# Side-chain swaps in an antibody Fv directed at Protein L

The site considered here, on Protein L from *Finegoldia magna*, posed a problem of mixed chemistry. Along one helix, acidic and basic side chains lay among aliphatic and aromatic ones, so a binder had to cover nonpolar surface while leaving the neighbouring charges paired or solvated.

Target sequence: MNIKFAGKEKTPEEPKEEVTIKVNLIFADGKIQTAEFKGTFEEATAEAYRYADLLAKVNGEWTADLEDGGNCMNIKFAGK

Starting Fv: VH: QVQLVQSGAEVKKPGSSVKVSCKASGYTFTDYFISWVRQAPGQGLEYLGYIVALLDIANYNEKFKGRVTITADKSTSTAYMELSSLRSEDTAVYYCARGGSLYEPSSGPAVWGQGTMVTVSS VL: DVVMTQSPLSLPVTLGQPASISCRSSQSPNRYSFFNFRNWFQQRPGQSPRRLIYKDSRRSSGVPDRFSGSGSGTDFTLKISRVEAEDVGVYYCMQSTRYQDTFGQGTKLEIK

A model of the two together, with the target as the first chain:
Amino acid sequence: MNIKFAGKEKTPEEPKEEVTIKVNLIFADGKIQTAEFKGTFEEATAEAYRYADLLAKVNGEWTADLEDGGNCMNIKFAGK
Amino acid sequence: QVQLVQSGAEVKKPGSSVKVSCKASGYTFTDYFISWVRQAPGQGLEYLGYIVALLDIANYNEKFKGRVTITADKSTSTAYMELSSLRSEDTAVYYCARGGSLYEPSSGPAVWGQGTMVTVSS
Amino acid sequence: DVVMTQSPLSLPVTLGQPASISCRSSQSPNRYSFFNFRNWFQQRPGQSPRRLIYKDSRRSSGVPDRFSGSGSGTDFTLKISRVEAEDVGVYYCMQSTRYQDTFGQGTKLEIK
Repeated sequence: MNIKFAGKEKTPEEPKEEVTIKVNLIFADGKIQTAEFKGTFEEATAEAYRYADLLAKVNGEWTADLEDGGNCMNIKFAGK
Repeated sequence: QVQLVQSGAEVKKPGSSVKVSCKASGYTFTDYFISWVRQAPGQGLEYLGYIVALLDIANYNEKFKGRVTITADKSTSTAYMELSSLRSEDTAVYYCARGGSLYEPSSGPAVWGQGTMVTVSS
Repeated sequence: DVVMTQSPLSLPVTLGQPASISCRSSQSPNRYSFFNFRNWFQQRPGQSPRRLIYKDSRRSSGVPDRFSGSGSGTDFTLKISRVEAEDVGVYYCMQSTRYQDTFGQGTKLEIK
């Protein structure tokens, strides 16, 4: 699985605002579950990815796409 | 107040199995992971695995896959760890710990049980 | 197979002096190279482990601000700015990967 974020360790001037990322978890059978994750952008996306990894055990590998300037994320599971 | 209370110490013979319980209280049991960690006498911490009770999904340390089974009973807010085919090197204190929540899964285990000593001897 | 290497394994420190414990992972802690699922635990003699730091640098509730964590790449560090007598114990790093958590071997901190 490949998820590409252009990550670099950032200096203190980096934004530290709390955001909420709305996540659509899209399963192979077409079912959709929604969730929200909060924190800095980096923290909230990491929480969403960790949650998807937990689900991958049963639902297969996943990919993620960010939309709405990073405020919304679609995580699609391949199924088993 | 958040608590994890484990079952009492056990003495087991090689080749048998042990099942340790971990009763949770003071929080919504299904909102959090329960992790299992052991520590042999004088040794470091060794991760066994975890369960997400809400989703009935368990994951295991590859080293123990096949010998360890982690389960949960939502009606009693109790997690269980069963280790089979016991050997003397399985002598250890076994801990349960409350890991991250489903809303913040990346947090490591913050609340720990008191530990259960399992002694394997002939 | 993730291997976590702590150093030092034994750390005698004079009261009031700083202490530093490092941990190196054989692999990135997660597959999102800029997000780290790394923790530090303290185990006092005869007690269950106590989480000090999670997500590289966040202190757990009740943990004094003289404890701090940081990390970069596969290396991460716990610092104690001024060691106190109550800090005696064994310190463990932990890294989460997709399917498992891995602990370092432990660092025994003692007052010399």

All structures and binding effects described here were computed, not measured. Residues are numbered sequentially along each chain; those marked VH or VL belong to the binder, and all others to the target. Each step was made on the best design so far, called the working design, and compared with it.

## Step 1: VH serine 106 to threonine and VL threonine 97 to arginine

VH Ser106, in CDR-H3, made backbone and side-chain hydrogen bonds to the target's Glu47, while VL Thr97, in CDR-L3, made a backbone hydrogen bond to Arg50. The two swaps were predicted to destabilize the complex and were dropped. The variant could not be placed reliably on the target, and neither swap could be blamed alone.

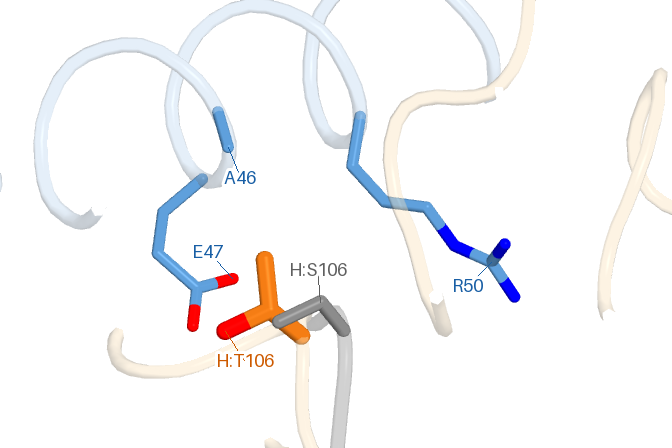
VH serine 106 (gray) to threonine (orange) beside target Ala46, Glu47 and Arg50 (blue), with the variant superimposed on the earlier pose. In every panel, a dashed line is a polar contact in that particular model; the description keeps to bonds found in a majority of the models.

## Step 2: VH glutamate 104 to tyrosine and VH proline 105 to histidine

In CDR-H3, VH Glu104 rested against the similarly charged Glu47, and VH Pro105 lay across Glu47, Arg50 and Tyr51. Replacing both gave a poorer predicted binder. Its binding geometry was uncertain, leaving it unclear why removing an apparent repulsion brought no net benefit.

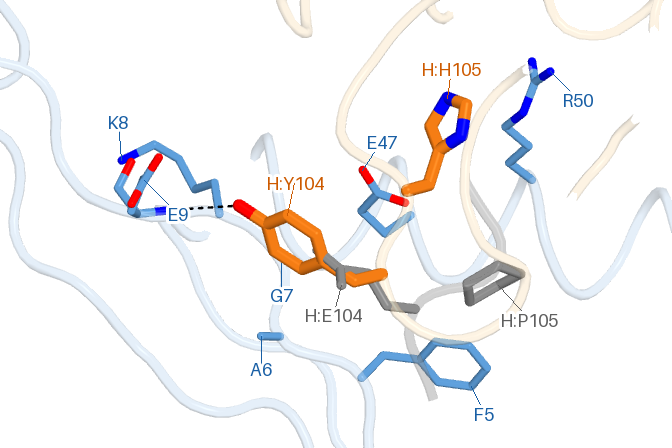
VH glutamate 104 to tyrosine and proline 105 to histidine, with target Glu47, Arg50 and Phe5 to Glu9.

## Step 3: VH serine 106 to glycine

This swap removed the hydroxyl through which VH Ser106 bonded to Glu47. It was expected to reduce affinity and was not kept. No dependable pose emerged, although the lost side chain and the greater flexibility of glycine were both plausible costs.

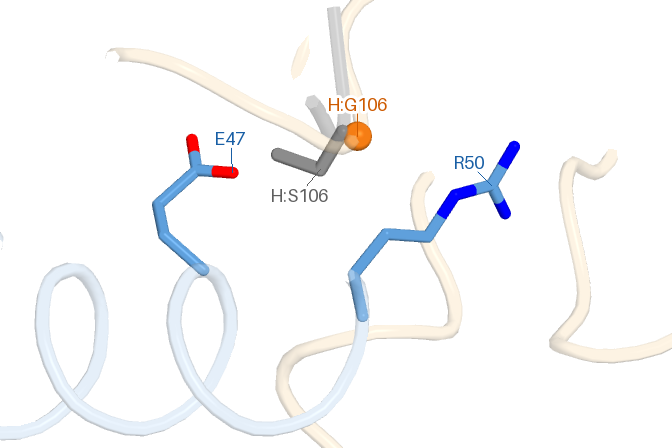
VH serine 106 to glycine, overlaid on the earlier pose, with target Glu47 and Arg50.

## Step 4: VL phenylalanine 34 to histidine

Histidine replaced VL Phe34, a CDR-L1 residue with no consistent target contact. Predicted binding was essentially unchanged, and the working design kept phenylalanine. The pose shifted, but histidine found no steady partner either, suggesting that the choice of ring mattered little.

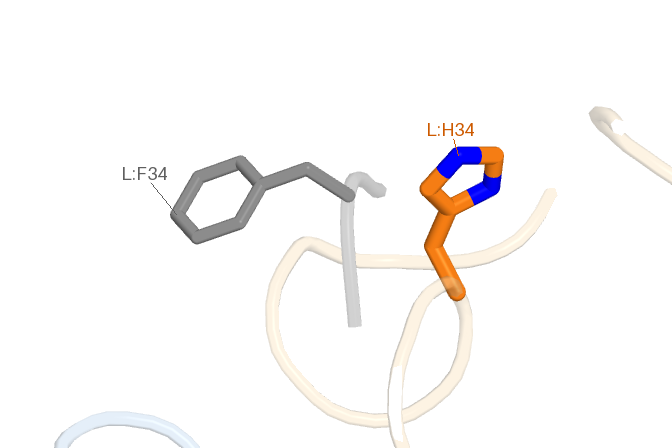
VL phenylalanine 34 to histidine, with the old binder superimposed on the new pose and no target residue near enough to draw.

## Step 5: VH phenylalanine 33 to glycine and VH serine 106 to asparagine

VH Phe33, in CDR-H1, touched Leu54, and VH Ser106 bonded to Glu47. With both exchanged, the modelled interface deteriorated, so the starting design stood. The new contacts could not be assigned with confidence; a cavity left by the ring or altered hydrogen-bond geometry might have been responsible.

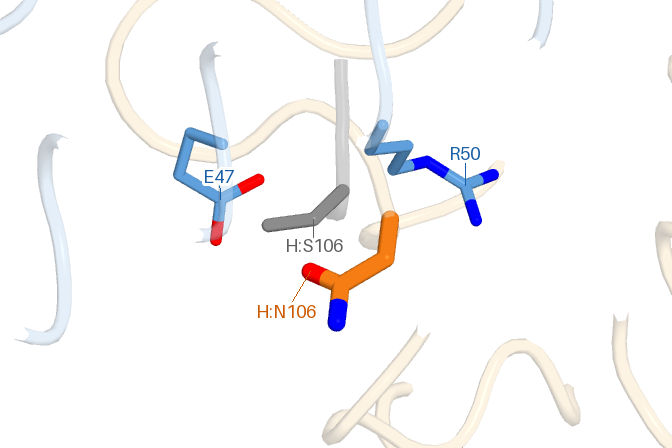
VH serine 106 to asparagine, with target Glu47 and Arg50.

## Step 6: VH proline 105 to leucine

Leucine took the place of VH Pro105, which lay against Glu47, Arg50 and Tyr51. The modelled interface improved, and the variant became the working design.

In a shifted pose, VH Leu105 made a backbone hydrogen bond to Glu47 and covered Arg50, Tyr51 and Leu54. Proline lacks an amide hydrogen, so leucine probably helped both by supplying a donor and by offering a longer nonpolar side chain. VH Glu104 also drew away from Glu47, VH Tyr103 reached Ala35 and Phe37, and VH Ile57 met Leu54, although VL Arg98 lost its salt bridge to Glu61.

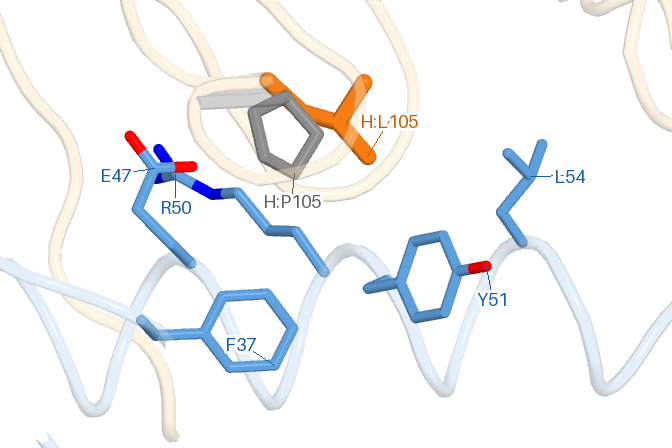
VH proline 105 to leucine, with target Phe37, Glu47, Arg50, Tyr51 and Leu54.

## Step 7: VH tyrosine 103 to threonine and VH serine 106 to leucine

VH Tyr103 now contacted Ala35, Phe37 and Tyr51, while VH Ser106 hydrogen-bonded to Glu47 and Arg50. Together the swaps were expected to enhance affinity, and both were carried forward.

VH Thr103 touched only Phe37. VH Leu106 preserved the backbone bond to Glu47 and settled against Ala46, Glu47 and Arg50, while VL Arg98 gained a backbone bond to Arg50. Glutamate and arginine have nonpolar stems, and covering them may have compensated for the hydroxyl as glycine could not. The contributions of the two swaps were not separated.

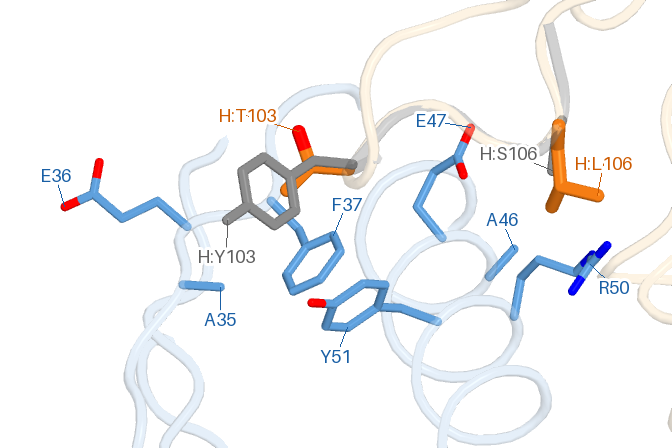
VH tyrosine 103 to threonine and serine 106 to leucine, with target residues including Phe37, Ala46, Glu47 and Arg50.

## Step 8: VH leucine 105 to tryptophan and VH leucine 106 to valine

Both leucines made backbone bonds to Glu47, and between them they covered Ala46, Glu47, Arg50 and Tyr51. Their replacement was predicted to destabilize the complex severely, and they were retained. No trustworthy pose was obtained; the bulk of tryptophan or the shorter, β-branched shape of valine may have fitted the helix poorly.

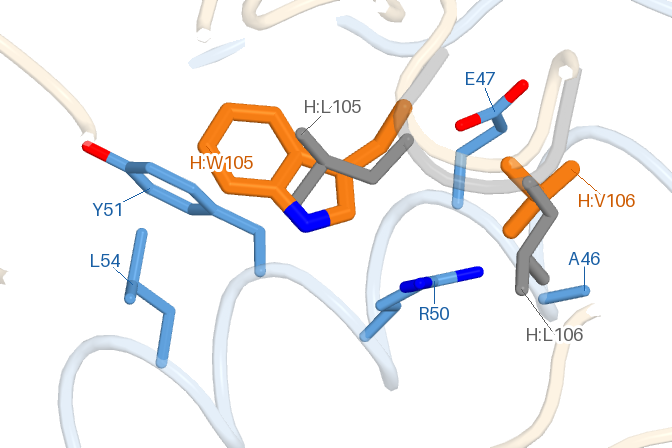
VH leucine 105 to tryptophan and leucine 106 to valine, with target Ala46, Glu47, Arg50, Tyr51 and Leu54.

## Step 9: VH leucine 105 to proline and VL tyrosine 99 to aspartate

VH Leu105 bonded to Glu47 and lay on Arg50 and Tyr51, whereas VL Tyr99, in CDR-L3, only grazed Arg50 and Asp53. The variant was a far poorer predicted binder and was discarded.

VH Pro105 lost the backbone bond and the Tyr51 contact, and VH Glu104 again crowded Glu47. VL Asp99 merely brushed Arg50 and Lys57. Because these changes reversed much of step 6, proline was the likelier cause.

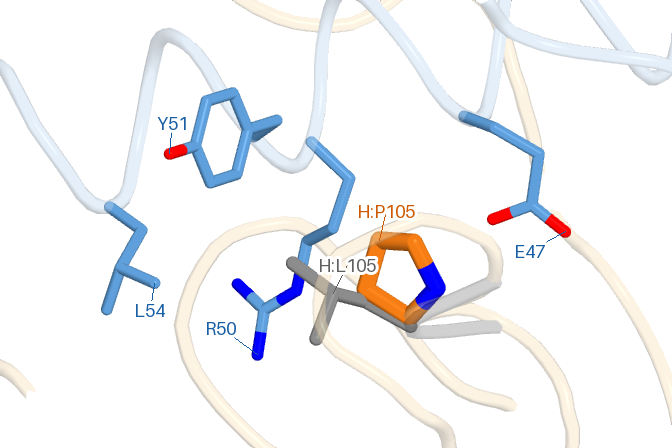
VH leucine 105 to proline, with target Glu47, Arg50, Tyr51 and Leu54.

## Step 10: VH valine 52 to glutamine and VH isoleucine 57 to valine

In CDR-H2, VH Val52 touched Leu54, and VH Ile57 spanned Leu54, Lys57 and Val58. This pair of swaps was expected to reduce affinity and was set aside. VH Gln52 made no lasting contact and VH Val57 fell short of Val58, so thinner coverage of this nonpolar patch was a likely explanation.

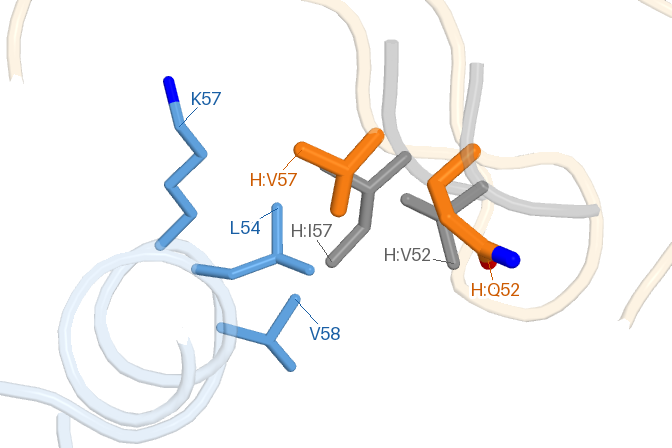
VH valine 52 to glutamine and isoleucine 57 to valine, with target Leu54, Lys57 and Val58.

## Step 11: VL phenylalanine 34 to proline and VL tyrosine 99 to aspartate

VL Phe34 had no steady partner, and VL Tyr99 lay at the fringe of Arg50 and Asp53. The swaps were predicted to stabilize the complex, and both entered the working design.

Neither new residue consistently touched the target. VH Leu105 regained contact with Leu54 while VH Leu55 lost contact with target Leu55, which did not clearly explain the gain. Proline may have stiffened CDR-L1, but its effect was not isolated. The tolerance of VL Asp99 here further implicated VH Pro105 in step 9.

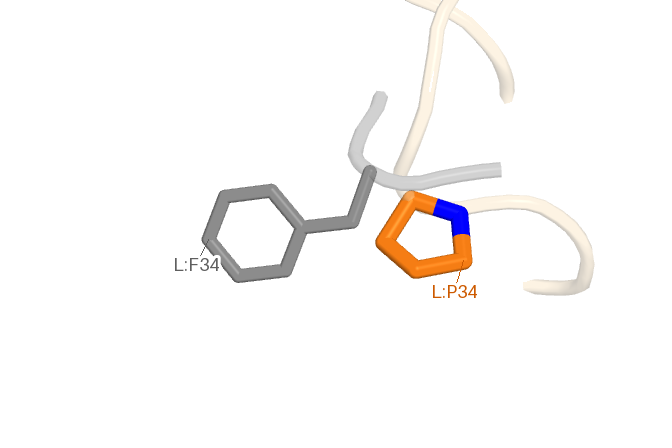
VL phenylalanine 34 to proline, with no target residue within drawing range.

## Step 12: VH leucine 106 to phenylalanine and VL arginine 98 to glutamate

VH Leu106 sat among Ala46, Glu47 and Arg50; VL Arg98 touched Asp53 and made a backbone bond to Arg50. On their replacement the modelled interface deteriorated sharply, and neither swap was kept.

VH Phe106 had the same partners as leucine, while VL Glu98 kept the backbone bond but left Asp53. Contacts from VH Ile57 to Val58 and VH Leu105 to Leu54 disappeared, although others formed. An acid near Asp53, or a ring too bulky for its site, could have accounted for the loss.

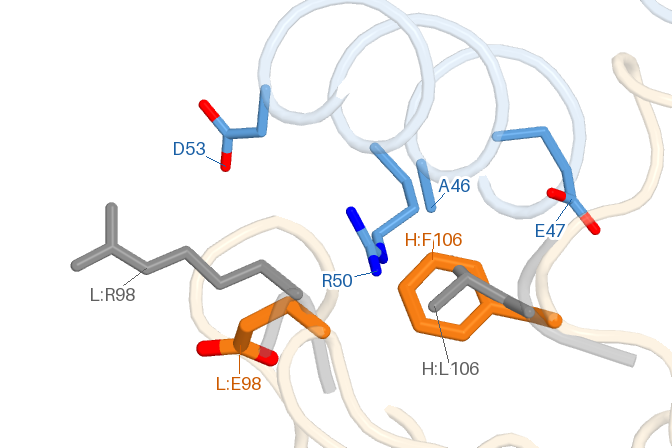
VH leucine 106 to phenylalanine and VL arginine 98 to glutamate, with target Ala46, Glu47, Arg50 and Asp53.

## Step 13: VH threonine 103 to tyrosine and VH glutamate 104 to lysine

VH Thr103 rested on Phe37, and VH Glu104 only skimmed Glu47. The combined swaps were expected to reduce affinity greatly and were rejected. VH Tyr103 recovered Ala35 and Tyr51, and VH Lys104 remained marginal to Glu47, forming no salt bridge. These contacts did not explain so large a decline.

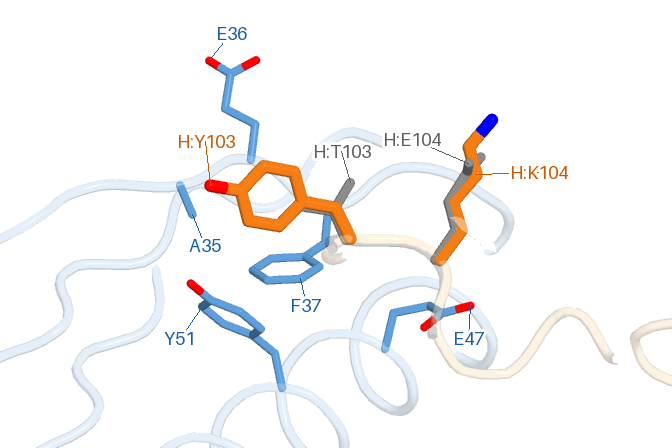
VH threonine 103 to tyrosine and glutamate 104 to lysine, with target Ala35, Glu36, Phe37, Glu47 and Tyr51.

## Step 14: VH threonine 103 to valine and VH leucine 105 to histidine

VH Thr103 contacted Phe37, while VH Leu105 covered Arg50, Tyr51 and Leu54. A much poorer predicted binder resulted from exchanging them, and the working design stood.

VH Val103 still touched Phe37. VH His105 kept the backbone bond to Glu47 and hydrogen-bonded to Arg50, but gave up Tyr51 and Leu54. This suggested that nonpolar coverage mattered in addition to the backbone bond, although a cost from valine could not be excluded.

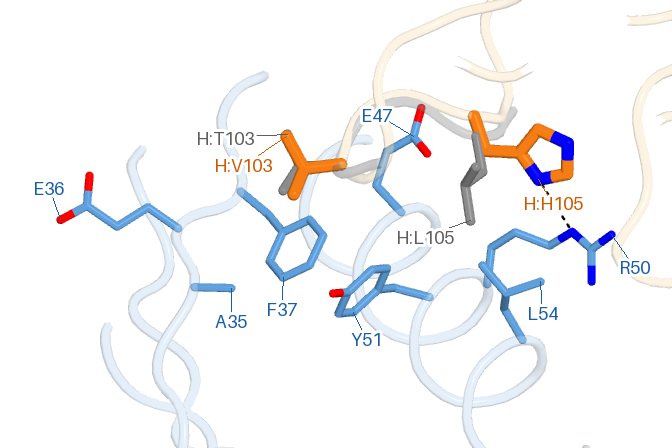
VH threonine 103 to valine and leucine 105 to histidine, with target residues including Phe37, Glu47, Arg50, Tyr51 and Leu54.

## Step 15: VH glutamate 104 to arginine

This swap reversed the charge of VH Glu104, which scarcely reached Glu47. It was predicted to destabilize the complex and was not adopted. VH Arg104 made only glancing contact with Glu47 and Lys38, the pose shifted, and VH Ile57 lost Val58. The nearby positive charge of Lys38 may have offset any attraction to Glu47.

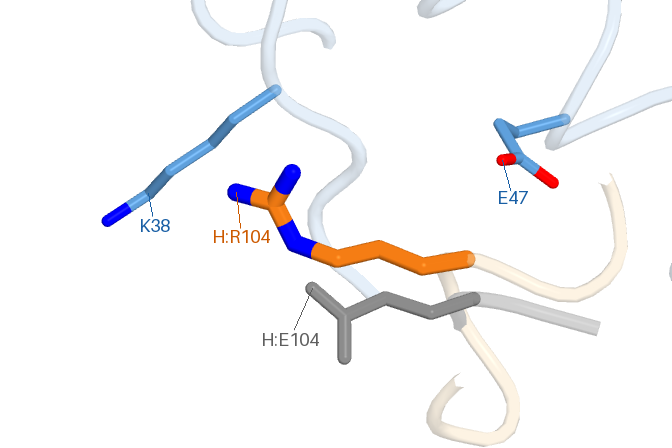
VH glutamate 104 to arginine, with target Lys38 and Glu47.

## Step 16: VH phenylalanine 33 to leucine

By this stage VH Phe33 no longer touched the target consistently. Leucine in its place gave a better predicted binder, which became the working design.

VH Leu33 made no steady contact either, but VH Leu55 returned to target Leu55, VL Arg31 formed a salt bridge with Asp53, and VL Tyr32 met Tyr49. The benefit was presumably indirect, with the smaller side chain allowing the loops to settle against the helix.

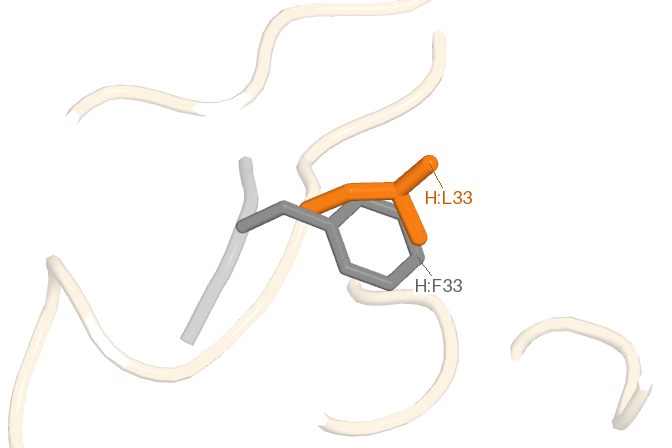
VH phenylalanine 33 to leucine, with no target residue close enough to appear.

## Step 17: VH isoleucine 57 to tryptophan and VH serine 107 to tryptophan

VH Ile57 lay over Leu54, Lys57 and Val58, and VH Ser107, in CDR-H3, lightly touched Glu47. With tryptophan at both positions the modelled interface deteriorated greatly, and the swaps were dropped.

VH Trp57 lost Val58, VH Trp107 gained no substantial contact, and the salt bridge of VL Lys55 moved from Glu47 to Glu43. Either large ring may have disturbed the fit.

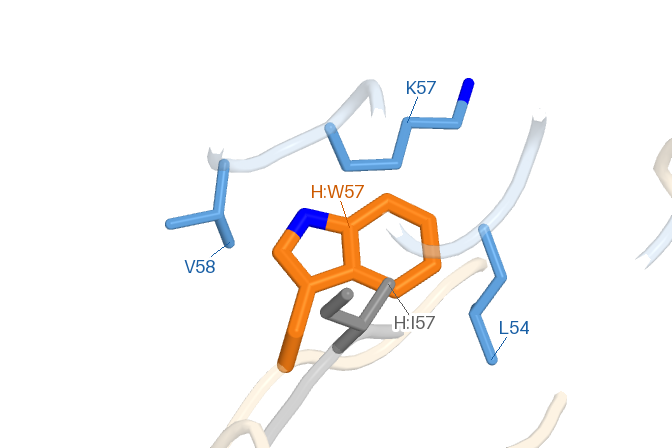
VH isoleucine 57 to tryptophan, with target Leu54, Lys57 and Val58.

## The final design

The best design was that of step 16, a far better predicted binder than the starting Fv, with a confidently modelled interface. It carried VH Leu33, VH Thr103, VH Leu105, VH Leu106, VL Pro34 and VL Asp99.

Final sequence: VH: QVQLVQSGAEVKKPGSSVKVSCKASGYTFTDYLISWVRQAPGQGLEYLGYIVALLDIANYNEKFKGRVTITADKSTSTAYMELSSLRSEDTAVYYCARGGSLTELLSGPAVWGQGTMVTVSS VL: DVVMTQSPLSLPVTLGQPASISCRSSQSPNRYSPFNFRNWFQQRPGQSPRRLIYKDSRRSSGVPDRFSGSGSGTDFTLKISRVEAEDVGVYYCMQSTRDQDTFGQGTKLEIK

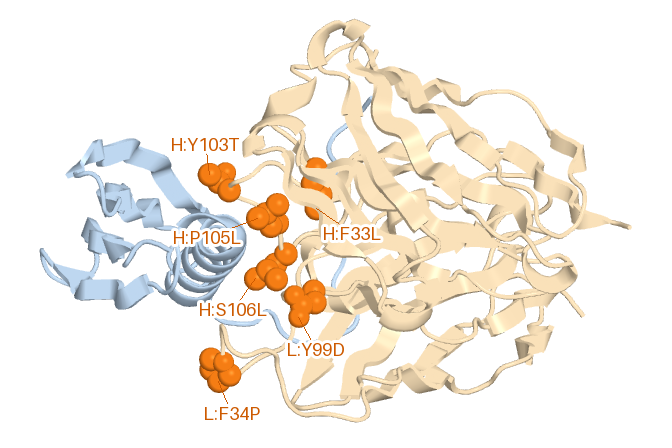
The final complex, with the target pale blue, the binder pale orange and the side chains that differ from the start as orange spheres.

## What the target asked of a binder

At the centre of the site, the predictions favored leucines at VH 105 and VH 106, which made backbone hydrogen bonds to Glu47 and together covered Ala46, Arg50, Tyr51 and Leu54. Beside them, VH Leu102 touched Tyr51, and a small threonine at VH 103 sufficed against Phe37. VH Tyr50 and the aliphatic VH Val52, VH Leu55 and VH Ile57 covered the patch formed by target Leu54, Leu55 and Val58.

Around this core, the favored design placed complementary charges: VL Lys55 with Glu47, VL Arg58 with Glu18 and Glu43, VL Arg31 with Asp53 and, in the final model, VL Asp99 with Lys57. None of these pairs was tested alone. Residues without direct contact also counted, as leucine at VH 33 showed.

The predictions most clearly disfavored proline at VH 105, glycine at VH 106 and arginine at VH 104. Paired swaps argued less directly against lysine at VH 104, glutamine at VH 52, glutamate at VL 98, valine at VH 57 or VH 106, and aromatic rings at VH 57, VH 105 or VH 106. Overall, they favored medium-sized aliphatic side chains on the helix, a backbone free to bond with Glu47, and matched charges at the rim.